The target is 2-keto-4-pentenoate hydratase from Actinophytocola; the chain shown may be a single domain of it.

Target: MTAARFSPGALVEGPAAASIAFVLGSDVDGGTVWDVLAATRALCPVIVTGDRHVLGSPVPVPPVDLRLLGVVLERGGEVVATAAGAAQGHPAAAVAALGPLRAGEIVVTGPLASVGEVRSGDVLVASVGRLGSVEAAVV

The starting design is an 82-residue minibinder.

Starting design: LEELLNELGDEFLSNLPPRILKSFLKNFRKFVRKKSGGKPLSLGEELDILEEFYKKFAKKHPEYFSEEEFKRLEEFVEKKRN

This is the structural model for those sequences.
Amino acid sequence: MTAARFSPGALVEGPAAASIAFVLGSDVDGGTVWDVLAATRALCPVIVTGDRHVLGSPVPVPPVDLRLLGVVLERGGEVVATAAGAAQGHPAAAVAALGPLRAGEIVVTGPLASVGEVRSGDVLVASVGRLGSVEAAVV
Amino acid sequence: LEELLNELGDEFLSNLPPRILKSFLKNFRKFVRKKSGGKPLSLGEELDILEEFYKKFAKKHPEYFSEEEFKRLEEFVEKKRN
Repeated sequence: MTAARFSPGALVEGPAAASIAFVLGSDVDGGTVWDVLAATRALCPVIVTGDRHVLGSPVPVPPVDLRLLGVVLERGGEVVATAAGAAQGHPAAAVAALGPLRAGEIVVTGPLASVGEVRSGDVLVASVGRLGSVEAAVV
Repeated sequence: LEELLNELGDEFLSNLPPRILKSFLKNFRKFVRKKSGGKPLSLGEELDILEEFYKKFAKKHPEYFSEEEFKRLEEFVEKKRN
């Protein structure tokens, strides 16, 4: 689906997902998925609810095909969704489609592993292979 | 050329570190521009240039390019020529 620029905020009730964020270390003047990857300084696991993102700690881009990374969303300690990094094609493809990007920008993929509803008090964990995890509670 | 790069990336670039990938893309585009003089190239010409460049680039970065990958590139190029 469509990638979005990072929009920080508390997790809210409703649909939730695990995604990947791309932290850009140099400008991208259009081009291919490979241009985006070449410009990426770090990746983060992300919890998404609504138009809000909670990022995990940035991790240097691992020398592996990102399409093959496992993506897991947990709620209350239970796995509620899984996907691969390729759930919507190459994860960097949606980032490339946003057009010109600048160093320092953070772009989040569309939902990779998702559930239809989370409620206030739920504790969510998004985990992505090689990138680690991020945990936050729904407000 | 960009279409060739996308197909190449799926097969050969997908697991390179960003620094090496950046070097590959920058130097390949520079090499193509030098060989073409800025003029459009046929697919066959692009493939010839790709093989020459890949061989040179792989020698500089043996940690990321194996003999098996050279054989796969030769197969990729032969498939595209047909």

Three parts of the binder face the target: helix 1, the loop after it, and helix 2. They meet a short target helix containing Trp34, Asp35, Leu37 and Ala38, the neighbouring loops, and Arg67. On helix 1, the binder's Glu2 lies near the target's Asp35, a like charge, while Asn6 rests on Thr32 and Asp10 forms a salt bridge with Arg67. In the loop, Ser14 sits against Trp34 and Asp65 and hydrogen-bonds to Asp65, Asn15 touches Val64, and Pro17 meets Pro63. On helix 2, Pro18 contacts Ala38 and Val61, Leu21 covers Trp34, Leu37 and Ala38, Lys22 lies on Ala38, Leu25 rests on Trp34 and Asp35, and Arg29 forms a salt bridge with Asp35.

All structures and binding outcomes here come from computation; none has been measured. Each trial starts from the incumbent, the best design so far.

## Trial 1

The mutations are Glu2→Leu + Leu5→Phe + Ser14→Gly + Pro18→Ala. In the binder, Glu2 sits near the target's Asp35, Leu5 grazes Trp34, Ser14 contacts Trp34 and Asp65 with a hydrogen bond to the latter, and Pro18 lies on Ala38 and Val61.

The set is predicted to diminish binding, and the incumbent stays. The model no longer settles on a docked arrangement, so there are no new contacts to read. Glycine has no side chain to replace serine's hydrogen bond to Asp65, which may contribute, but the four changes cannot be separated.

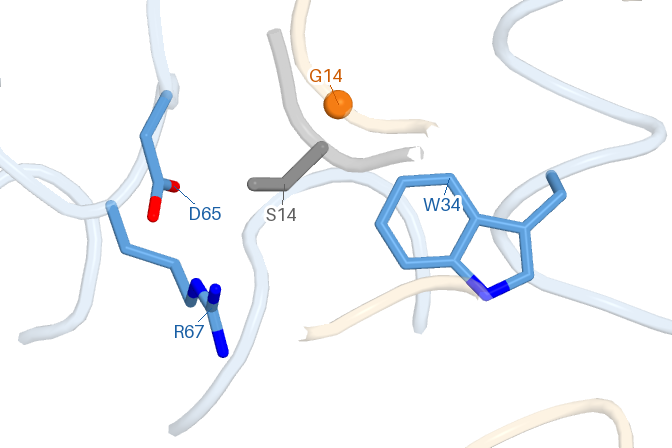
Ser14→Gly in close-up, with the old side chain in gray, the new residue in orange and the target's Trp34, Asp65 and Arg67 in blue. Throughout, dashed lines are the polar contacts of just the one model drawn; the text goes by what most predictions agree on, which may be fewer bonds.

## Trial 2

Here the mutations are Glu7→Asp + Asp10→Glu + Ser14→Lys. Glu7 has no steady target contact, Asp10 pairs with the target's Arg67, and Ser14 touches Trp34 and Asp65, with a hydrogen bond to Asp65.

Together they are predicted to boost binding, and this design becomes the incumbent. Glu10 keeps the salt bridge with Arg67 and also rests on Trp34; Lys14 lies on Trp34, though close to the like-charged Arg67. Asp7 still touches nothing. Elsewhere, the backbone of Asn6 gains a hydrogen bond to Trp34, and Lys22 gains one to Ser26. Glutamate's extra length probably lets it reach Trp34 while staying paired, but the gain belongs to the set.

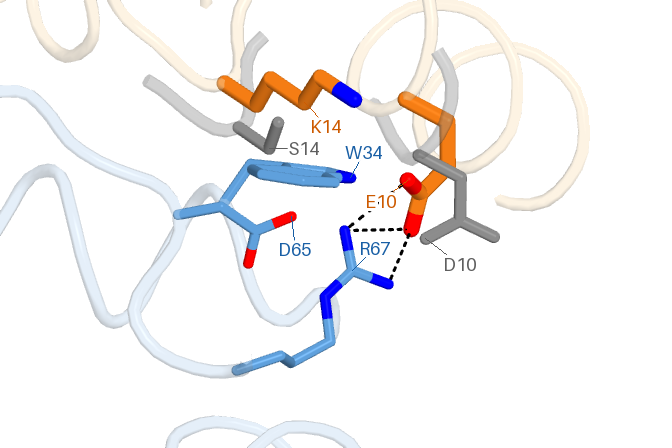
Ser14→Lys and Asp10→Glu beside the target's Trp34, Asp65 and Arg67.

## Trial 3

A single mutation, Leu21→Ala, is made on helix 2. Leu21 covers the target's Trp34, Leu37 and Ala38.

This one change is predicted to diminish binding severely, so the incumbent stands. The docked pose becomes uncertain. Alanine is much smaller than leucine, and the likely cause is lost nonpolar contact with those three residues.

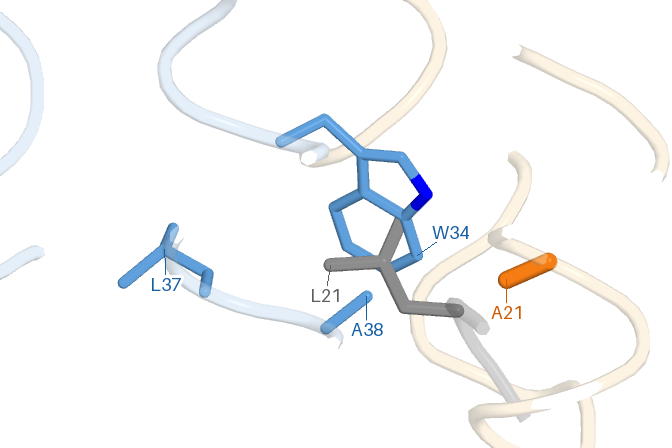
Leu21→Ala beside the target's Trp34, Leu37 and Ala38.

## Trial 4

The mutations are Glu2→Met + Asn15→Phe + Leu25→Phe. Glu2 is near the target's Asp35, Asn15 only skims Pro63, Val64 and Asp65, and Leu25 rests on Trp34 and Asp35.

A large loss follows: the trio is predicted to diminish binding strongly, and the incumbent is kept. With no dependable pose, the new contacts are unknown. Phenylalanine is bulkier than leucine and may not fit at position 25, but this trial alone cannot show which mutation does the harm.

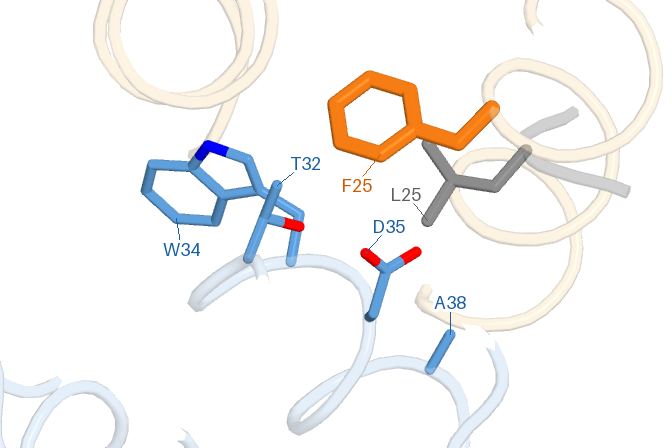
Leu25→Phe beside the target's Thr32, Trp34, Asp35 and Ala38.

## Trial 5

Four mutations come together: Glu10→Tyr + Lys14→Tyr + Lys22→Leu + Arg29→Ser. Glu10 rests on the target's Trp34 and pairs with Arg67; Lys14 lies on Trp34 near Arg67; Lys22 hydrogen-bonds to Ser26 and touches Ala38; Arg29 pairs with Asp35.

Binding is predicted to diminish drastically, and the incumbent remains. The model finds no reliable placement. All four replacements are uncharged, so the salt bridges to Arg67 and Asp35 cannot form, a plausible reason for the loss.

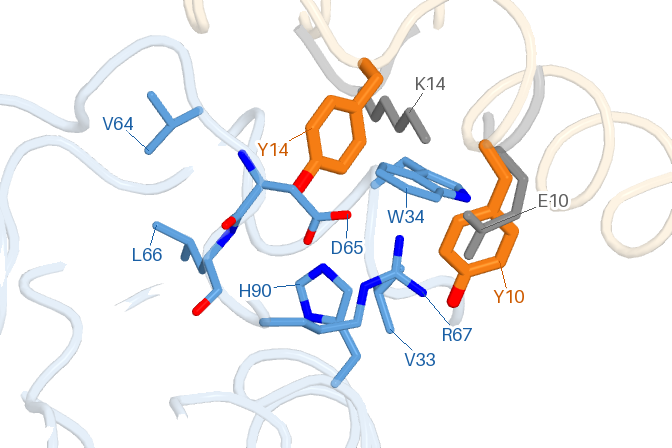
Lys14→Tyr and Glu10→Tyr, with the variant laid onto the earlier design's pose, near the target's Trp34, Asp65 and Arg67.

## Trial 6

The mutations are Glu2→Lys + Leu5→Gln + Lys14→Arg + Asn15→Asp. Before the change, Glu2 is close to the target's Asp35, Leu5 brushes Trp34, Lys14 lies on Trp34 near Arg67, and Asn15 lightly touches Pro63, Val64 and Asp65.

The combination is predicted to diminish binding, leaving the incumbent in place. Some contacts are gained: Lys2 reaches Thr32 and hydrogen-bonds to the backbone of Gly31, Gln5 meets Thr32, Arg14 stays on Trp34, and Lys22 now pairs with Asp29 and hydrogen-bonds to the backbone of Asp27. Others go: Asn6 leaves Thr32, Pro18 leaves Val61, Leu21 leaves Leu37, and Asp15 has no steady contact. Glu10 also ends up near the like-charged Asp65. The lost nonpolar contacts on helix 2 may outweigh the new polar ones.

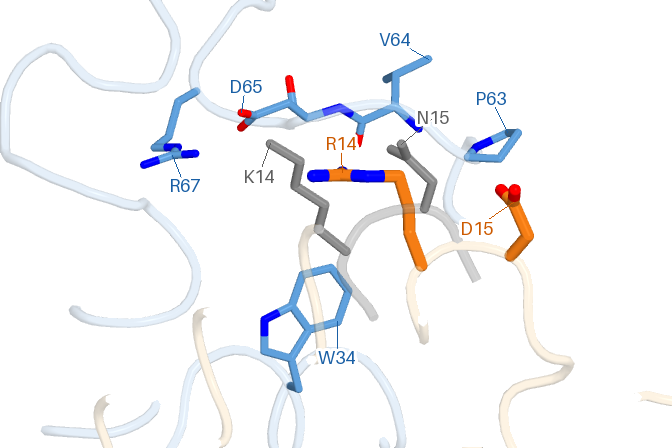
Lys14→Arg and Asn15→Asp near the target's Trp34, Pro63, Val64, Asp65 and Arg67.

## Trial 7

This trial tests Glu10→Thr + Lys14→Asn + Asn15→Tyr. Glu10 touches the target's Trp34 and pairs with Arg67, Lys14 lies on Trp34 near Arg67, and Asn15 makes slight contact with Pro63, Val64 and Asp65.

The three are predicted to diminish binding, and the incumbent holds. Thr10 only skims Trp34 and Arg67, Asn14 still rests on Trp34, and Tyr15 keeps no more than a light touch on Pro63. Threonine carries no charge to pair with Arg67, which probably accounts for part of the loss.

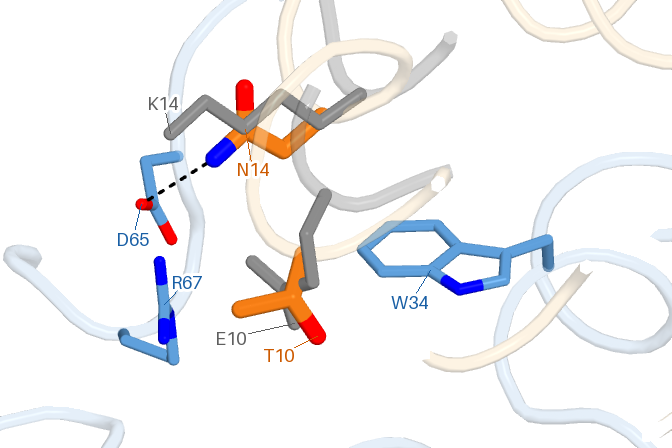
Lys14→Asn and Glu10→Thr beside the target's Trp34, Asp65 and Arg67.

## Trial 8

The mutations are Leu5→Met + Pro18→Glu + Leu25→Phe + Arg29→Gln. Leu5 grazes the target's Trp34, Pro18 sits on Val61, Leu25 covers Trp34 and Asp35, and Arg29 pairs with Asp35.

Predicted binding is diminished by a wide margin, and the incumbent does not change. No trustworthy pose emerges. Glu18 would put a charge against nonpolar Val61, one likely problem among several that cannot be told apart.

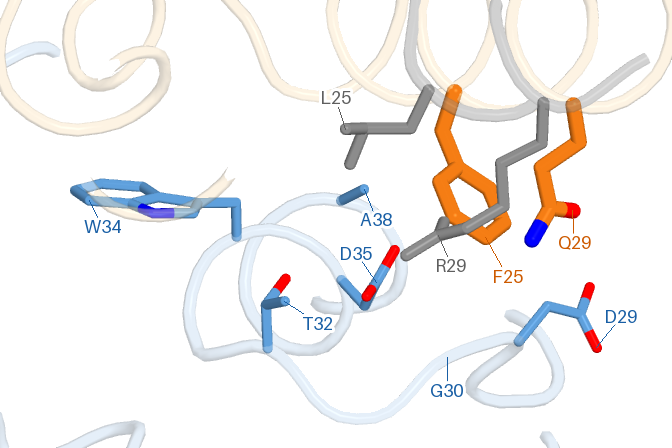
Arg29→Gln and Leu25→Phe, with the variant laid onto the earlier design's pose, near the target's Asp29, Trp34 and Asp35.

## Trial 9

The set is Glu2→Asp + Gly9→Glu + Lys22→Arg + Arg29→Gln. Glu2 lies near the target's Asp35, Gly9 just meets Trp34, Lys22 hydrogen-bonds to Ser26 and rests on Ala38, and Arg29 pairs with Asp35.

It is predicted to diminish binding heavily; the incumbent carries on. The docking is again unresolved. Glutamine is polar but uncharged, so it cannot replace arginine's salt bridge to Asp35, a possible contributor here.

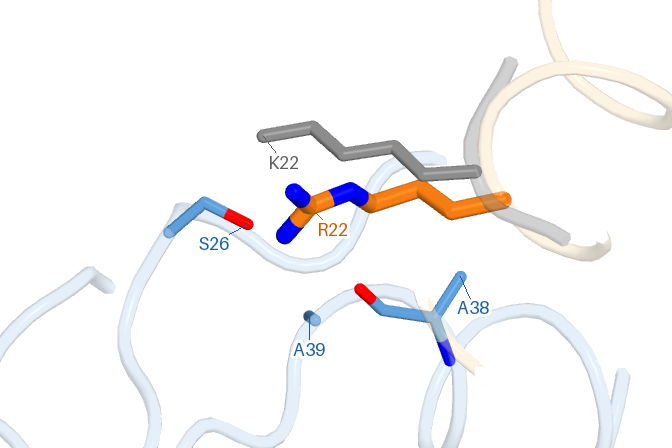
Lys22→Arg, with the variant laid onto the earlier design's pose, near the target's Ser26, Ala38 and Ala39.

## Trial 10

Glu10→Arg + Lys22→Met + Leu25→Met are made together. Glu10 touches the target's Trp34 and pairs with Arg67, Lys22 hydrogen-bonds to Ser26 and lies on Ala38, and Leu25 rests on Trp34 and Asp35.

The result is a large predicted drop in binding, and the incumbent is retained. The model gives no firm pose. Arg10 would face Arg67 with the same charge, so repulsion probably replaces attraction there.

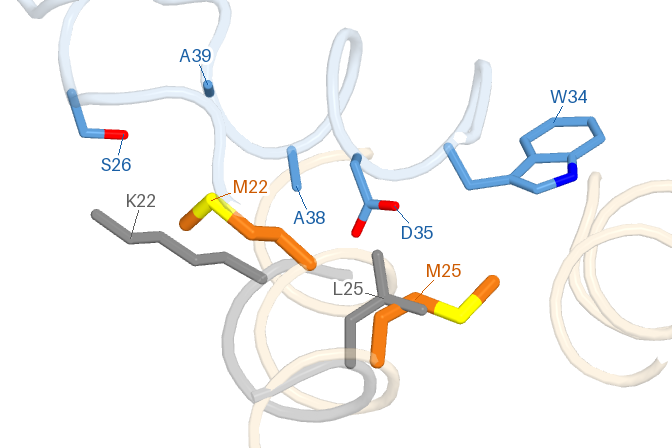
Lys22→Met and Leu25→Met, with the variant laid onto the earlier design's pose, near the target's Ser26, Trp34, Asp35 and Ala38.

## Trial 11

Lys14→Arg is tested alone. Lys14 lies on the target's Trp34, close to the like-charged Arg67.

The mutation is predicted to leave binding essentially unchanged, and the incumbent is kept. Arg14 stays on Trp34 and near Arg67, and adds a salt bridge with Asp65. Both side chains are long and positive, which may be why they perform alike. The result also suggests that the loss in Trial 6, which includes this mutation, comes mainly from its other changes.

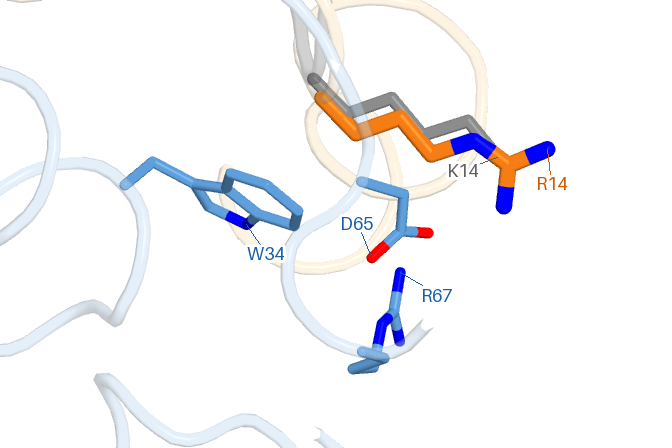
Lys14→Arg beside the target's Trp34, Asp65 and Arg67.

## Trial 12

Asn15→Phe, last seen within Trial 4, is now made alone. Asn15 has only slight contact with the target's Pro63, Val64 and Asp65.

It is predicted to boost binding, and the new design becomes the incumbent. Phe15 sits firmly against Val64 and Asp65. Its larger, nonpolar ring probably covers Val64 better than asparagine could. Since the same mutation helps here on the same parent, the loss in Trial 4 points to its partners, Glu2→Met and Leu25→Phe.

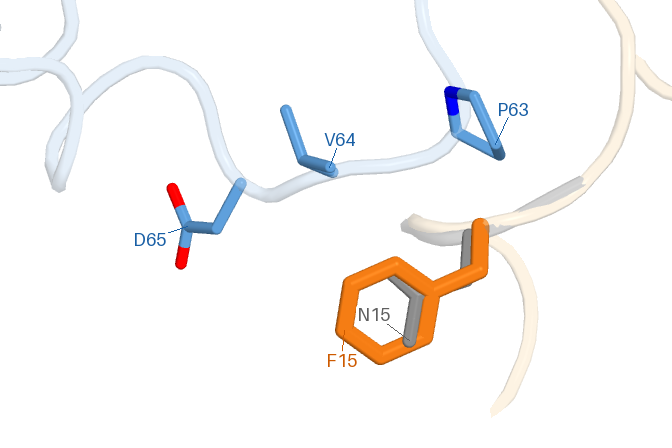
Asn15→Phe beside the target's Pro63, Val64 and Asp65.

## Trial 13

The only mutation is Lys14→Leu. In the incumbent, Lys14 rests on the target's Trp34, now forms a salt bridge with Asp65, and remains near Arg67.

Despite being a single change, it is predicted to diminish binding severely, and the incumbent stays. Leu14 still touches both Trp34 and Asp65, so contact alone does not preserve the prediction. The likely loss is the positive charge facing Asp65.

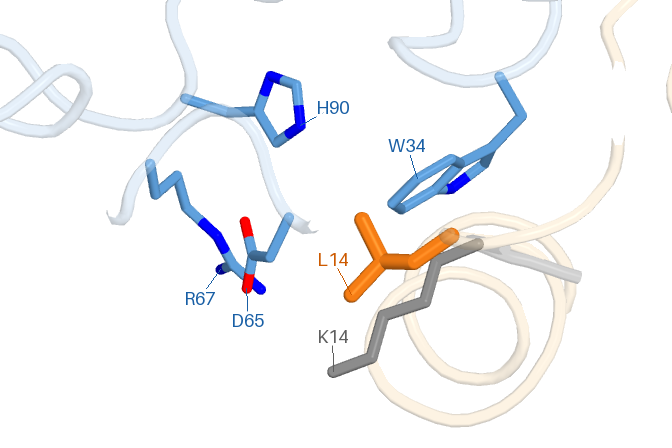
Lys14→Leu near the target's Trp34, Asp65, Arg67 and His90.

## Trial 14

The mutations are Glu10→Asn + Lys14→Gly + Phe15→Trp + Leu21→Met. Glu10 contacts the target's Trp34 and pairs with Arg67; Lys14 lies on Trp34 and pairs with Asp65, near Arg67; Phe15 covers Val64 and Asp65; Leu21 covers Trp34, Leu37 and Ala38.

Binding is predicted to diminish greatly, so the incumbent continues. No clear pose is found. Asn10 and Gly14 lack the charges that pair with Arg67 and Asp65, which may explain much of this, though Trp15 and Met21 remain untested alone.

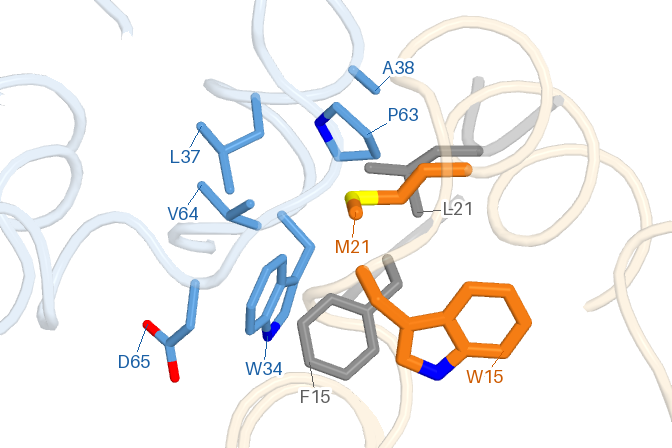
Leu21→Met and Phe15→Trp near the target's Trp34, Leu37, Ala38, Val64 and Asp65.

## Trial 15

Glu2→Ala + Glu10→Arg + Phe15→Met + Leu21→Val are combined. Glu2 is near the target's Asp35, Glu10 touches Trp34 and pairs with Arg67, Phe15 rests on Val64 and Asp65, and Leu21 covers Trp34, Leu37 and Ala38.

The group is predicted to diminish binding by a large amount, and the incumbent is unchanged. Its placement on the target is not resolved. As in Trial 10, Arg10 would bring like charge to Arg67, a probable but not isolated cause.

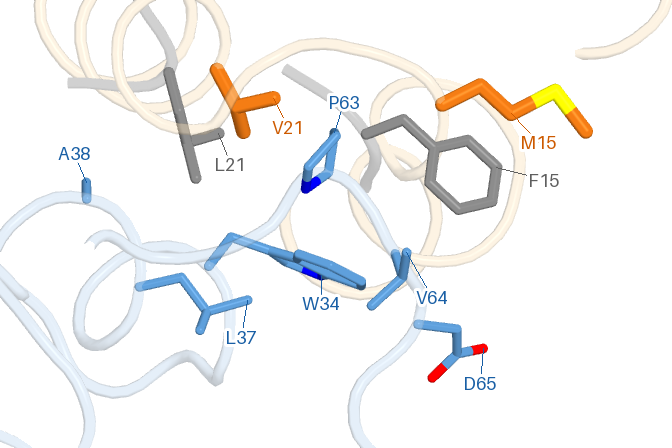
Leu21→Val and Phe15→Met, with the variant laid onto the earlier design's pose, near the target's Trp34, Leu37, Ala38, Val64 and Asp65.

## Trial 16

Leu25→Trp is made alone on helix 2. Leu25 rests on the target's Trp34 and Asp35.

The swap is predicted to diminish binding severely, and the incumbent survives. The model loses its grip on the pose. Tryptophan is far larger than leucine, so the space beside Trp34 and Asp35 is probably too small for it.

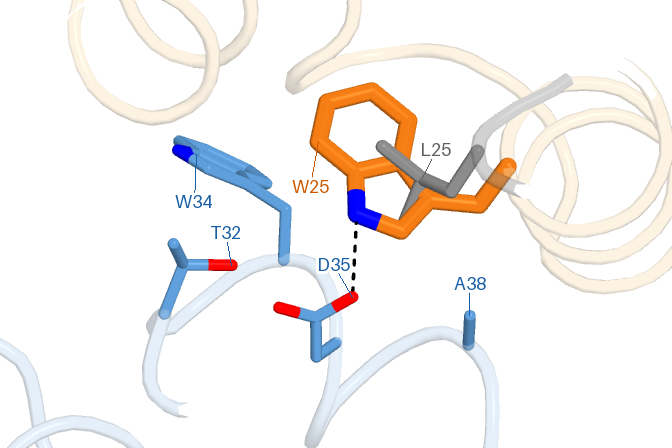
Leu25→Trp near the target's Thr32, Trp34, Asp35 and Ala38.

## Trial 17

The mutations are Asn6→Asp + Lys14→Phe + Leu25→Val + Asp48→Lys. Asn6 touches the target's Thr32, and its backbone hydrogen-bonds to Trp34. Lys14 lies on Trp34 and pairs with Asp65, near Arg67; Leu25 covers Trp34 and Asp35; Asp48, on helix 3, has no steady target contact.

Together they are predicted to diminish binding sharply, and the incumbent is retained. No pose can be relied on. Phe14, like the leucine of Trial 13, cannot form a salt bridge with Asp65, a likely part of the cause.

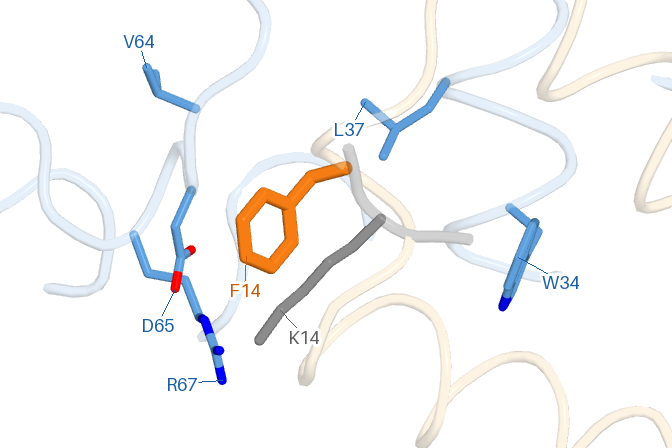
Lys14→Phe near the target's Trp34, Leu37, Val64, Asp65 and Arg67.

## Trial 18

This trial combines Leu5→Ile + Asn6→Asp + Leu8→Val + Ser23→Ala. Leu5 grazes the target's Trp34, and Asn6 sits on Thr32 with its backbone hydrogen-bonded to Trp34. Leu8 and Ser23 have no steady target contact.

The set is predicted to boost binding and becomes the incumbent. Ile5 lightly touches Thr32 as well as Trp34, while Asp6 keeps both contacts of Asn6. Val8 and Ala23 still touch nothing. Lys14 gains contact with Asp65, and Glu10 no longer rests on Trp34. These small shifts do not clearly explain the gain, and no single mutation can be credited.

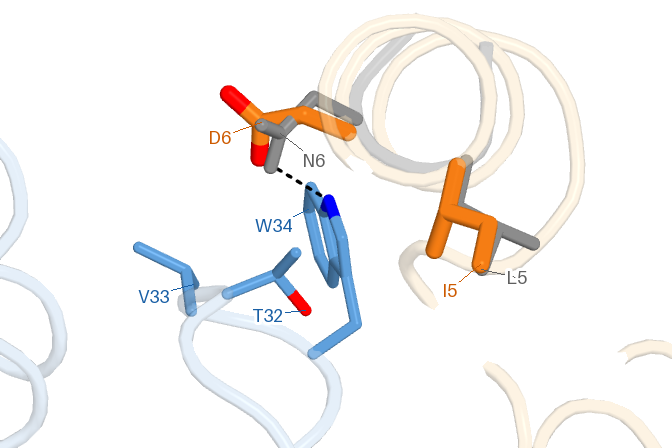
Asn6→Asp and Leu5→Ile near the target's Thr32, Val33 and Trp34.

## Trial 19

The mutations are Tyr54→Phe + Lys56→Glu on helix 3 and Lys79→Arg on helix 4. None of the three original residues has a steady contact with the target.

Even so, they are predicted to diminish binding severely, and the incumbent stays. The docked pose is lost. Interface contacts cannot explain this; an effect on the binder's own fold is possible, but nothing here tests it.

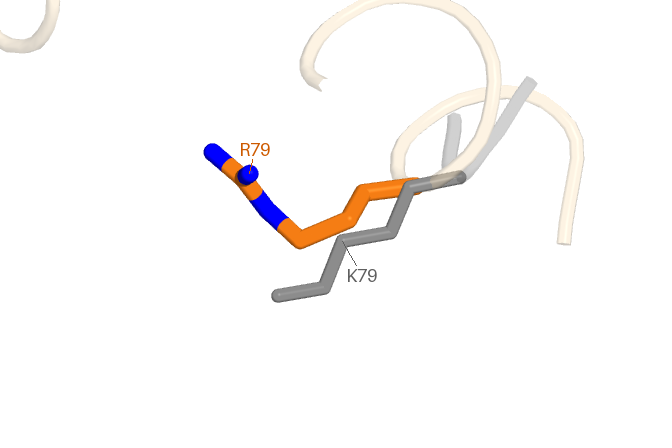
Lys79→Arg, with the variant laid onto the earlier design's pose and no target residue close enough to be drawn.

## The final design

The overall best is the design from Trial 18, predicted to boost binding greatly over the starting design.

Final design: LEELIDDVGEEFLKFLPPRILKAFLKNFRKFVRKKSGGKPLSLGEELDILEEFYKKFAKKHPEYFSEEEFKRLEEFVEKKRN

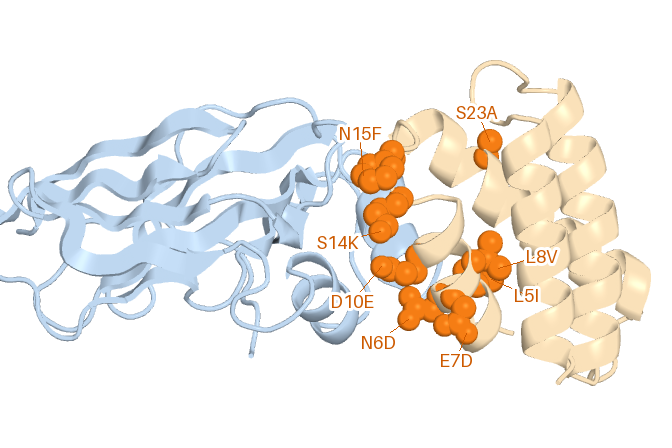
The whole final complex, with the target in pale blue, the binder in pale orange and the side chains that differ from the start as orange spheres.

## What this target wants from a binder

The predictions favor a nonpolar centre flanked by matched charges. Leucine at 21, against the target's Trp34, Leu37 and Ala38, has the clearest support: alanine alone is severely unfavorable, and methionine and valine appear only in losing sets. Leucine also suits position 25, beside Trp34 and Asp35. Tryptophan fails there alone, while phenylalanine, methionine and valine fail in company.

Position 14 favors a long, positive side chain near Asp65. Lysine and arginine are predicted to be equivalent, whereas leucine is much worse even though it keeps contact. Position 15 favors phenylalanine over asparagine, against Val64 and Asp65.

Position 10 appears to need a negative charge for Arg67, with glutamate kept in the best design; neutral or positive replacements occur only in losing sets. Arginine at 29, paired with Asp35, and lysine at 22, near Ser26 and Ala38, look worth keeping on similar but weaker evidence, because their replacements were never tested alone. The same caution applies to proline at 18, whose two replacements both came in losing groups.

The predictions advise against shrinking Leu21, crowding position 25, removing the charge at 14, or placing a positive charge opposite Arg67. They also advise care away from the interface, since mutations with no target contact can coincide with a large predicted loss.